A binder for this site on the PH domain of bovine growth factor receptor-bound protein 14 faces a mixed chemical problem. Across strands, loops and a short helix, aromatic and aliphatic side chains lie among charged groups and exposed backbone. Covering the nonpolar surface is favorable, but polar groups that lose their water need new partners.

The target sequence is: YPEIHGFLHAKEQGKKSWKKIYFLLRRSGLYFSTKGTSKEPRHLQFFSEFGNSDIYVSLAGKKKHGAPTNYGFCFKPNKAGGPRDLKMLCAEEEQSRTCWVTAIRLLKY

The starting binder, a nanobody, is: EVQLVESGGGVVQPGGSLRLSCAASGFTLSRNNMYWYRQAAGIERELIASILVGGLISYVDSVKGRFTISRDNSENTMYLQMNSLRAEDTGLYYCAKVKFDPNSFDTYDSDGDYVWGQGTLVTVSS

The predicted pose of the binder on its target:
Amino acid sequence: YPEIHGFLHAKEQGKKSWKKIYFLLRRSGLYFSTKGTSKEPRHLQFFSEFGNSDIYVSLAGKKKHGAPTNYGFCFKPNKAGGPRDLKMLCAEEEQSRTCWVTAIRLLKY
Amino acid sequence: EVQLVESGGGVVQPGGSLRLSCAASGFTLSRNNMYWYRQAAGIERELIASILVGGLISYVDSVKGRFTISRDNSENTMYLQMNSLRAEDTGLYYCAKVKFDPNSFDTYDSDGDYVWGQGTLVTVSS
């Protein structure tokens, strides 16, 4: 199963700002590290699950959302009663976004 | 008020079993990363098991296959089932959560960043 990790920009909920955070892809969901590149469980926080969300590519994130790059993707809730907020990320390069989105879709489906 | 209360500790012979409970109040347990730590005399607290919001479970190597972390969201309680206990498992067992908003990207690196229970004592002796 794909185990991808690396830095992404994540939009801070309720703010216009973005933060560069180390993300780790696991079968159970997408997680991030609260301490540099540490993979230690005490430093991991849950970002999103895959089963109740759709994954969309974002092409104009700089203009629409103030994102650091236009190589964005987001999680949109697709089930009633679940989370409603979009969770927005962007990568430094298009190839990196493609790798993340492909890997997430492989785990979702 | 956020509180964690551990229970279920006791004295047990080697090879025995105990089930620890961590009752949470003032917050929703399933919306927080939850941890079990233990502390033997003269040693720093050791993370031994974790269950994250997304369901990711991890164990330190010394307890893998013997300990099982779980939670009951309807009772707002986390558990640690401890089987095949050994003398080196003796110690004070704590449950813990991060003090700060789990949706924050802040760094959590010190004991002061966590809410701790008072601990429950496990003694494994002949």

All structures and binding outcomes here are predicted in silico, with designs ranked by how a model rates their interfaces. Numbering is sequential along each chain and follows no antibody scheme.

At the start, the binder's CDR1 meets the target's helix region through Asn33 and Tyr35. CDR2 covers target Tyr31, Leu44 and Phe46, while CDR3 reaches target Phe32, Thr34 and Lys35. Every substitution is made in the binder, on the running best.

## Step 1: Asn103Gly

Asn103, in CDR3, has no lasting contact with the target. With glycine in its place, predicted affinity increases, and the variant becomes the running best. Gly103 makes no steady contact either, so contacts do not explain the gain. Glycine may allow a more favorable turn in the loop.

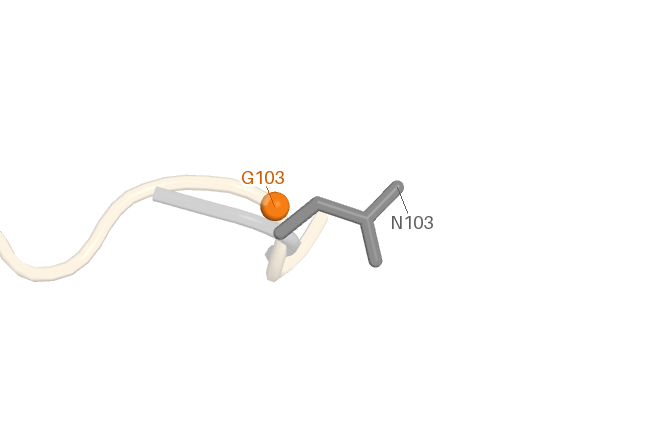
Asn103Gly, with no target residue near enough to draw; close-ups show the old side chain in gray, the new in orange and target residues in blue. Dashes in these pictures mark polar contacts in a single prediction; some don't hold up in repeat predictions, and the text doesn't count them.

## Step 2: Ser58Lys and Asp106Glu

Ser58 in CDR2 rests against target Pro41, and Asp106 in CDR3 grazes target Lys19 and Thr34. Lengthening both gives a variant that scores far below the running best, with no reliable placement on the target. Lysine may be crowded, or repelled by nearby target Arg26, but the two effects cannot be separated.

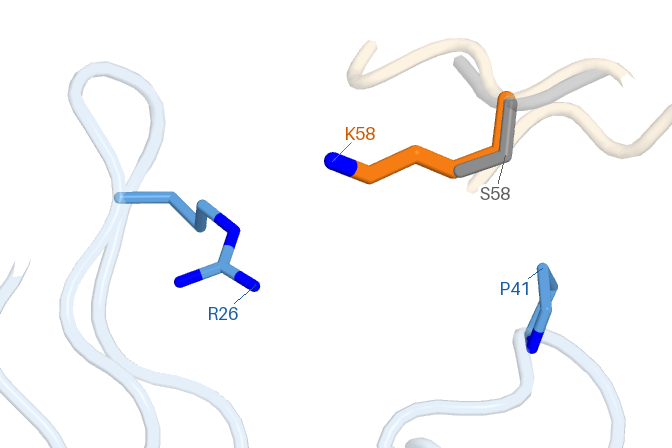
Ser58Lys, overlaid on the earlier pose, with target Arg26 and Pro41.

## Step 3: Leu56Glu and Tyr108Leu

Leu56 in CDR2 lies against target Arg26 and Tyr31, while Tyr108 in CDR3 meets target Thr34 and Gln45. The double variant is predicted to bind much more weakly, and its contacts are uncertain. Burying a charge where leucine sat could be costly, as could removing the tyrosine ring.

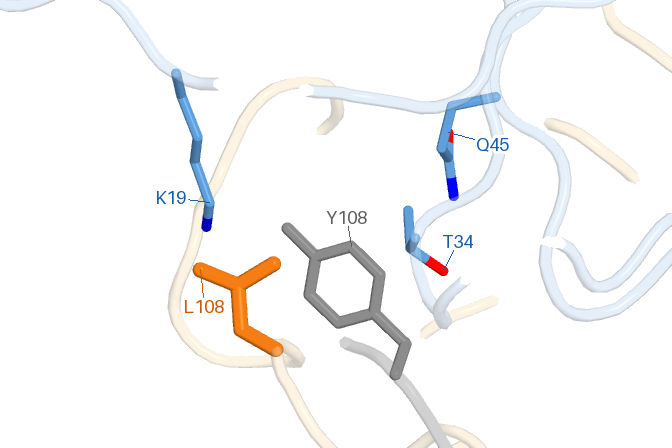
Tyr108Leu, overlaid on the earlier pose, with target Lys19, Thr34 and Gln45.

## Step 4: Tyr35Asp and Pro102Tyr

Tyr35 in CDR1 hydrogen-bonds to the backbone of target Pro41 and leans on Arg42 beside it. Pro102 in CDR3 just brushes target Gln45. Together the substitutions are expected to reduce affinity sharply, and no dependable complex emerges. Aspartate is probably too short to replace tyrosine, and losing proline may loosen the loop.

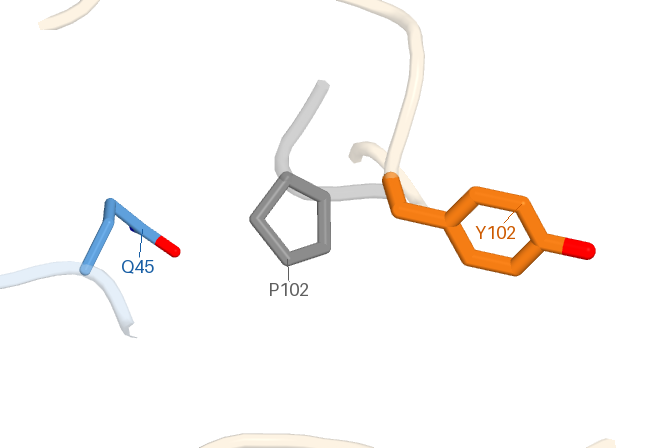
Pro102Tyr, overlaid on the earlier pose, with target Gln45.

## Step 5: Ser58Thr and Phe105Asn

Ser58 touches target Pro41, while Phe105 in CDR3 nestles among target Ala10, Glu12, Lys19, Ile21 and Phe32. This pair underperforms badly in silico, leaving the binding geometry unresolved. Losing a large nonpolar ring is a plausible cause, although threonine's extra methyl group may contribute.

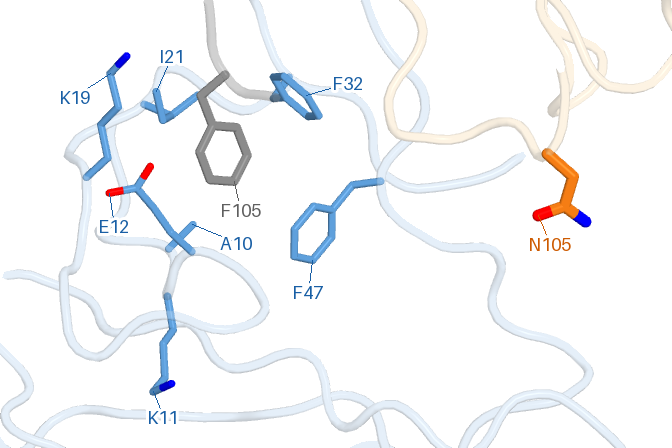
Phe105Asn, overlaid on the earlier pose, with target residues including Lys19, Ile21 and Phe32.

## Step 6: Ser50Tyr

Ser50 in CDR2 makes only glancing contact with target Pro41. Predicted affinity decreases steeply with tyrosine here. The variant cannot be placed with confidence, which suggests that there is too little room for a ring.

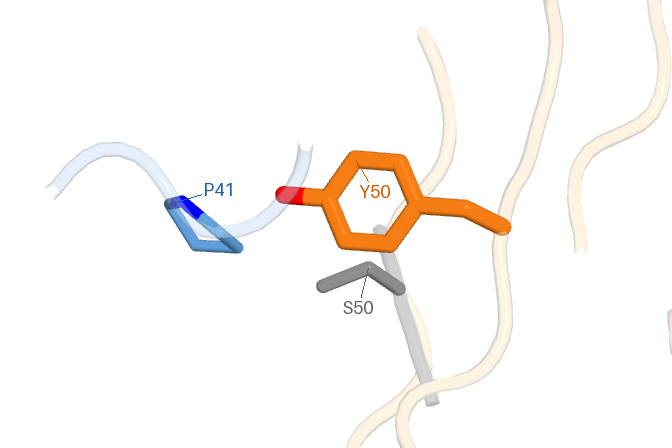
Ser50Tyr beside target Pro41.

## Step 7: Val53Leu and Ser104Tyr

Val53 in CDR2 sits against target Phe46, and Ser104 in CDR3 skims target Phe32. With both enlarged, the design scores far below the running best and has no trustworthy bound arrangement. Either leucine's different branching or tyrosine's bulk could disturb the fit.

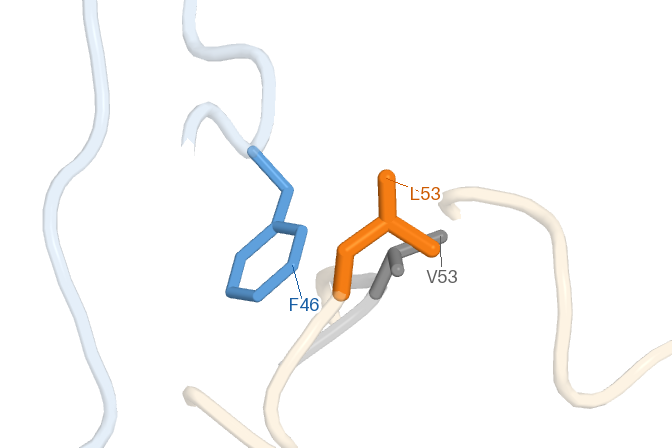
Val53Leu, overlaid on the earlier pose, with target Phe46.

## Step 8: Phe105His

Here Phe105, whose target neighbors include Ala10, Ile21 and Phe32, changes alone. The histidine variant is predicted to bind far more weakly. Its contacts cannot be assigned, but the result implies that a smaller, more polar ring is a poor match for this largely nonpolar patch.

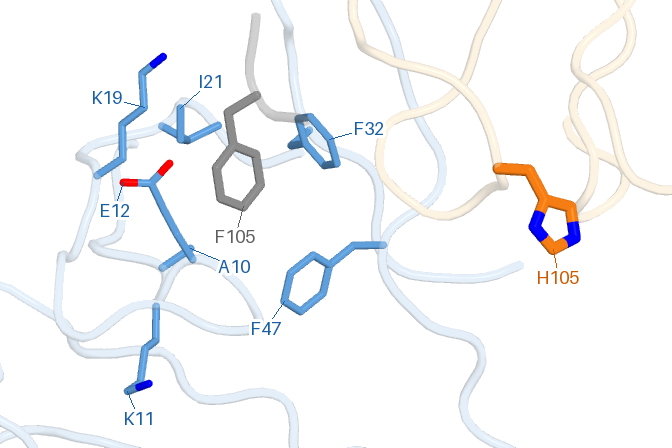
Phe105His, overlaid on the earlier pose, with target residues including Ala10, Ile21 and Phe32.

## Step 9: Ser58Trp and Ser110Asp

Ser58 adjoins target Pro41, whereas Ser110 in CDR3 has no regular partner on the target. A large decrease in predicted affinity follows, with no well-defined complex. Every larger residue tried at position 58 accompanies such a loss, hinting at limited space, though each comes with a second substitution.

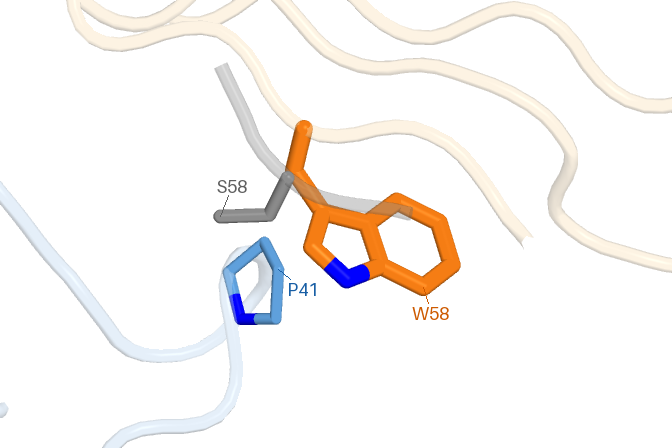
Ser58Trp beside target Pro41.

## Step 10: Val98Pro and Phe100Ile

Neither Val98 nor Phe100, early in CDR3, touches the target consistently. The variant outperforms the running best in silico, and both substitutions are carried forward.

The new residues also lack steady contacts, but the interface shifts. Binder Asp111 gains a salt bridge to target Arg42 and a hydrogen bond to target His43. Binder Tyr35 and Thr107 lose hydrogen bonds to the target backbone, and binder Leu47 leaves target Pro41. One or both substitutions may act by reshaping the loop.

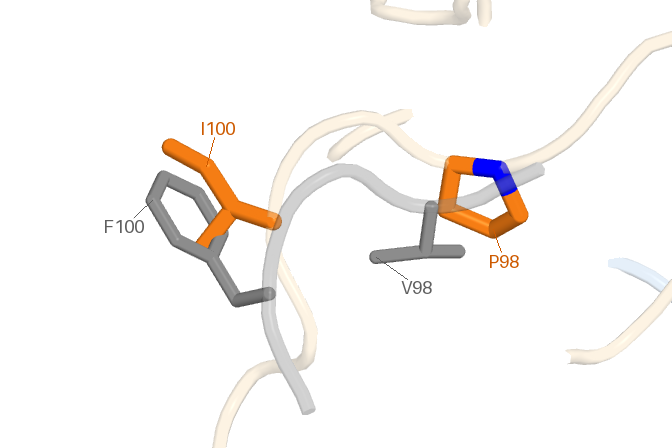
Val98Pro and Phe100Ile, with no target residue near enough to draw.

## Step 11: Ser104Asp and Phe105Tyr

Ser104 lightly touches target Phe32, while Phe105 fills its patch and hydrogen-bonds through its backbone to target Lys19. The pair scores below the running best. Tyr105 keeps the ring's packing and bonds to the backbone of target Lys11 and Glu12, but the Lys19 bond is gone. Asp104 merely grazes target Gln13. The new polar groups may cost more to desolvate than they repay.

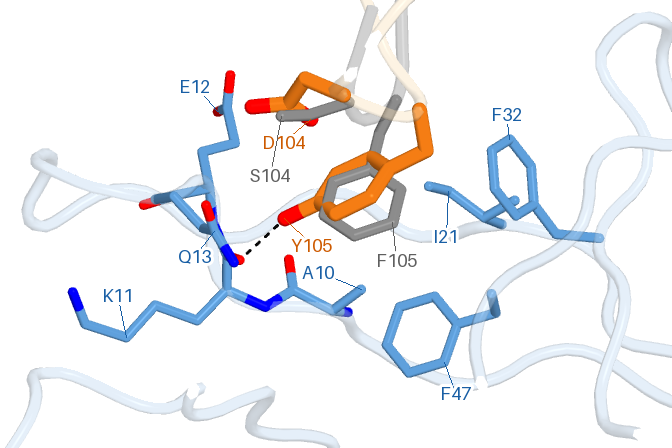
Phe105Tyr and Ser104Asp, with target residues including Lys11, Glu12, Gln13 and Phe32.

## Step 12: Leu52Met and Tyr114Trp

Leu52 in CDR2 presses against target Tyr31 and Leu44, and Tyr114 in CDR3 now just reaches target Arg42. Replacing both is expected to reduce affinity greatly, and the model finds no convincing placement. Flexible methionine may fit less snugly, or tryptophan may crowd the base of CDR3.

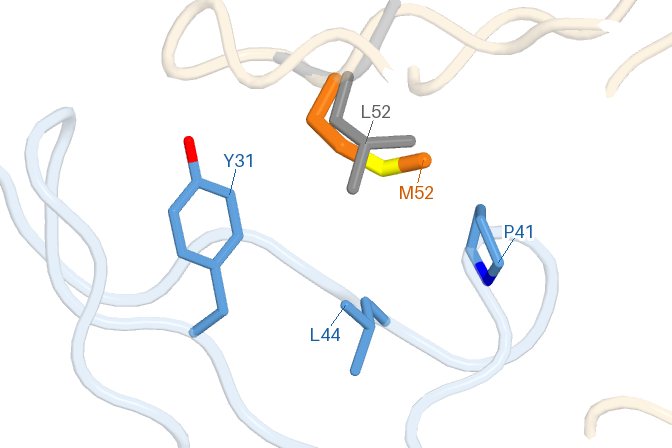
Leu52Met with target Tyr31, Pro41 and Leu44.

## Step 13: Val53Ile and Gly112Asp

Val53 contacts target Phe46, while Gly112 in CDR3 has no stable target contact. This variant is predicted to bind more tightly and becomes the running best.

Ile53 stays on target Phe46, and Asp112 finds no steady partner. Binder Tyr35 regains its bond to target Pro41, and the Gly103 backbone bonds to target Gln45, although Phe105 loses target Ala10 and Phe47. Isoleucine, unlike leucine, adds a carbon while keeping valine's branching, which may suit this spot. Aspartate could equally help by adjusting CDR3.

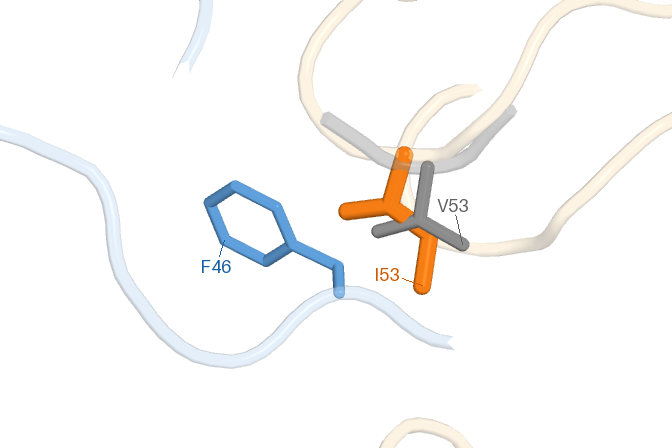
Val53Ile beside target Phe46.

## Step 14: Tyr35Trp and Leu56Ile

Tyr35 engages target Pro41 and Arg42, and Leu56 covers target Arg26 and Tyr31. The variant underperforms heavily in silico, with no reliable structure for the complex. Both changes preserve chemical class, yet tryptophan lacks the hydrogen-bonding hydroxyl and isoleucine branches nearer the backbone. Either might spoil a close fit.

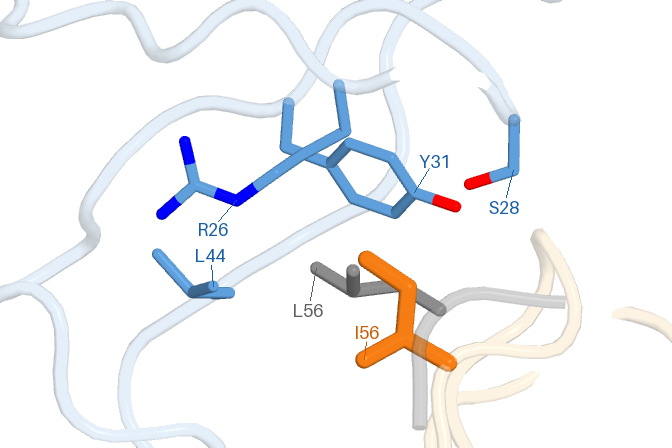
Leu56Ile with target Arg26, Ser28, Tyr31 and Leu44.

## Step 15: Ser104Tyr

Ser104 now hydrogen-bonds through its backbone to target Gln45. With tyrosine introduced alone, predicted affinity decreases. The ring settles on target Phe32, but binder residues 103 and 104 lose their bonds to target Gln45, and Tyr108 loses those to target Pro41 and Arg42. The added packing seems to pull the loop away from its polar partners.

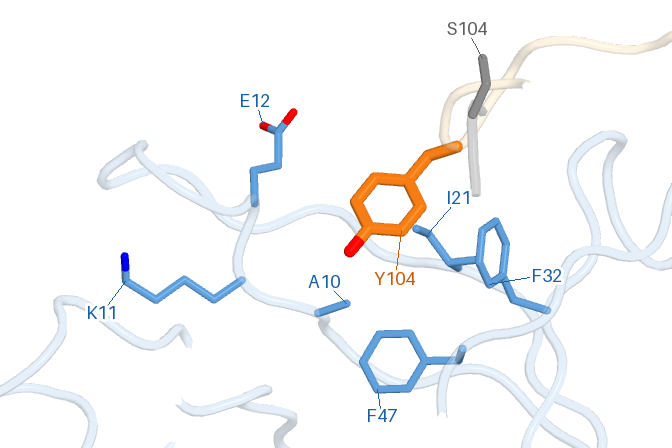
Ser104Tyr, with the old binder overlaid on the new pose, near target Ile21, Phe32 and Phe47.

## Step 16: Phe105Tyr and Tyr108Gln

Phe105 lies against target Glu12, Lys19 and Phe32, while Tyr108 hydrogen-bonds to the backbone of target Pro41, Arg42 and Leu44. Predicted affinity is essentially unchanged, so the running best stands. Tyr105 contacts target Lys19, Ile21 and Phe32, and Gln108 makes only slight contact. Binder Thr107 gains a bond to the backbone of target Thr34, so gains and losses may cancel.

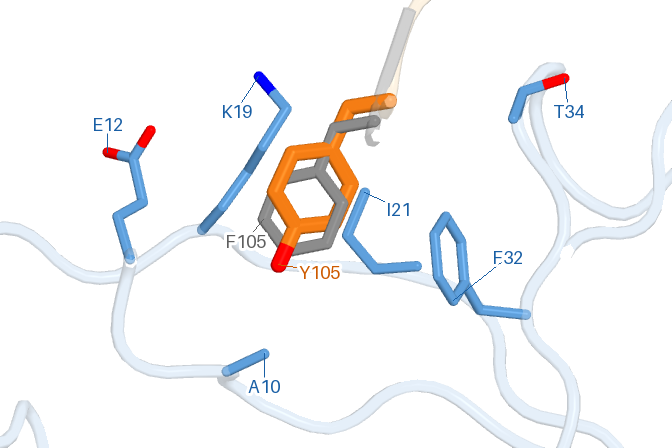
Phe105Tyr with target residues including Lys19, Ile21 and Phe32.

## Step 17: Leu52Val

Leu52 spans target Tyr31 and Leu44. Shortened to valine, it gives a design that scores far below the running best. Val52 reaches only the tyrosine, and binder Asn33 and Tyr35 lose their bonds to the target backbone. Leucine's length probably helps seat CDR1 as well as covering nonpolar surface.

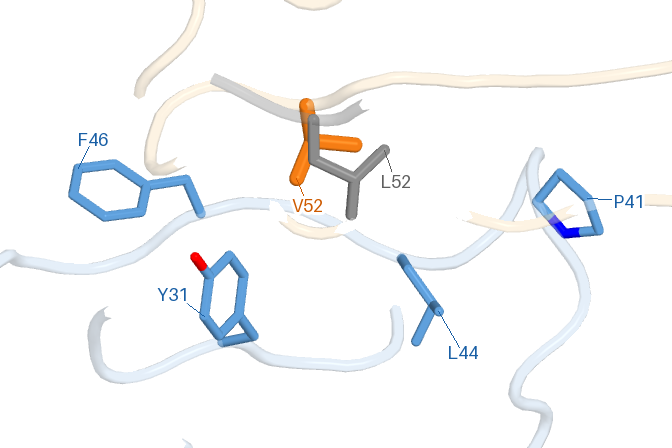
Leu52Val with target Tyr31, Pro41, Leu44 and Phe46.

## Step 18: Gly103His and Asp109Asn

In CDR3, the Gly103 backbone bonds to target Gln45, and Asp109 forms a salt bridge with target Lys35 and a hydrogen bond with target His43. The variant is predicted to bind much more weakly. Neither new residue holds a steady contact, and binder Ser104 and Tyr108 also lose hydrogen bonds. The cause could be the missing charge, the loss of glycine's flexibility, or both.

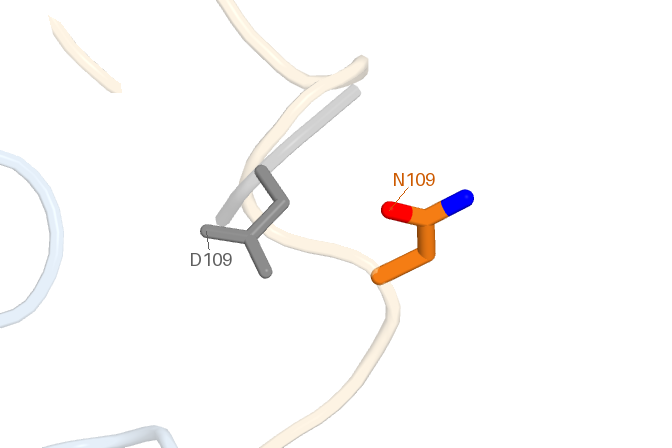
Asp109Asn, with the old binder overlaid on the new pose and no target residue near enough to draw.

## What the target asks of a binder

The best design overall comes from step 13 and carries Val53Ile, Val98Pro, Phe100Ile, Asn103Gly and Gly112Asp. It scores far above the start, and its interface is predicted with moderate confidence.

Its sequence is: EVQLVESGGGVVQPGGSLRLSCAASGFTLSRNNMYWYRQAAGIERELIASILIGGLISYVDSVKGRFTISRDNSENTMYLQMNSLRAEDTGLYYCAKPKIDPGSFDTYDSDDDYVWGQGTLVTVSS

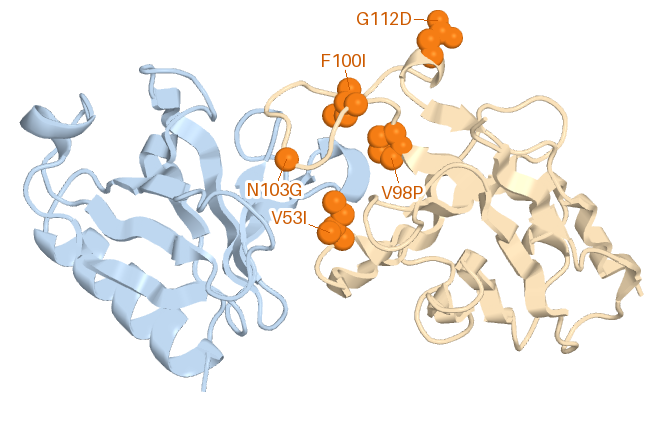
The final complex, with the target in pale blue, the binder in pale orange and side chains that differ from the start as orange spheres.

The predictions favor closely fitted aliphatic residues in CDR2: Leu52 on target Tyr31 and Leu44, Ile53 on target Phe46, and Leu56 on target Arg26 and Tyr31. They also favor a large aromatic ring at binder position 105, against target Phe32, where phenylalanine serves and tyrosine may be tolerated. Single substitutions make the case strongest at positions 52 and 105.

Around this packing, the favored design hydrogen-bonds to the target backbone through Asn33, Tyr35 and Tyr108, although the last is replaceable in one pairing. It sets acidic Asp109 against target Lys35 and keeps glycine at 103. Pro98 and Ile100, favored as a pair, probably act through loop shape.

The predictions argue against shortening binder Leu52, placing a smaller polar residue at 105, or adding a bulky ring at 50 or 104. Less firmly, because the evidence comes from paired substitutions, they discourage enlarging Ser58, replacing Tyr35 or Leu56, and neutralizing Asp109.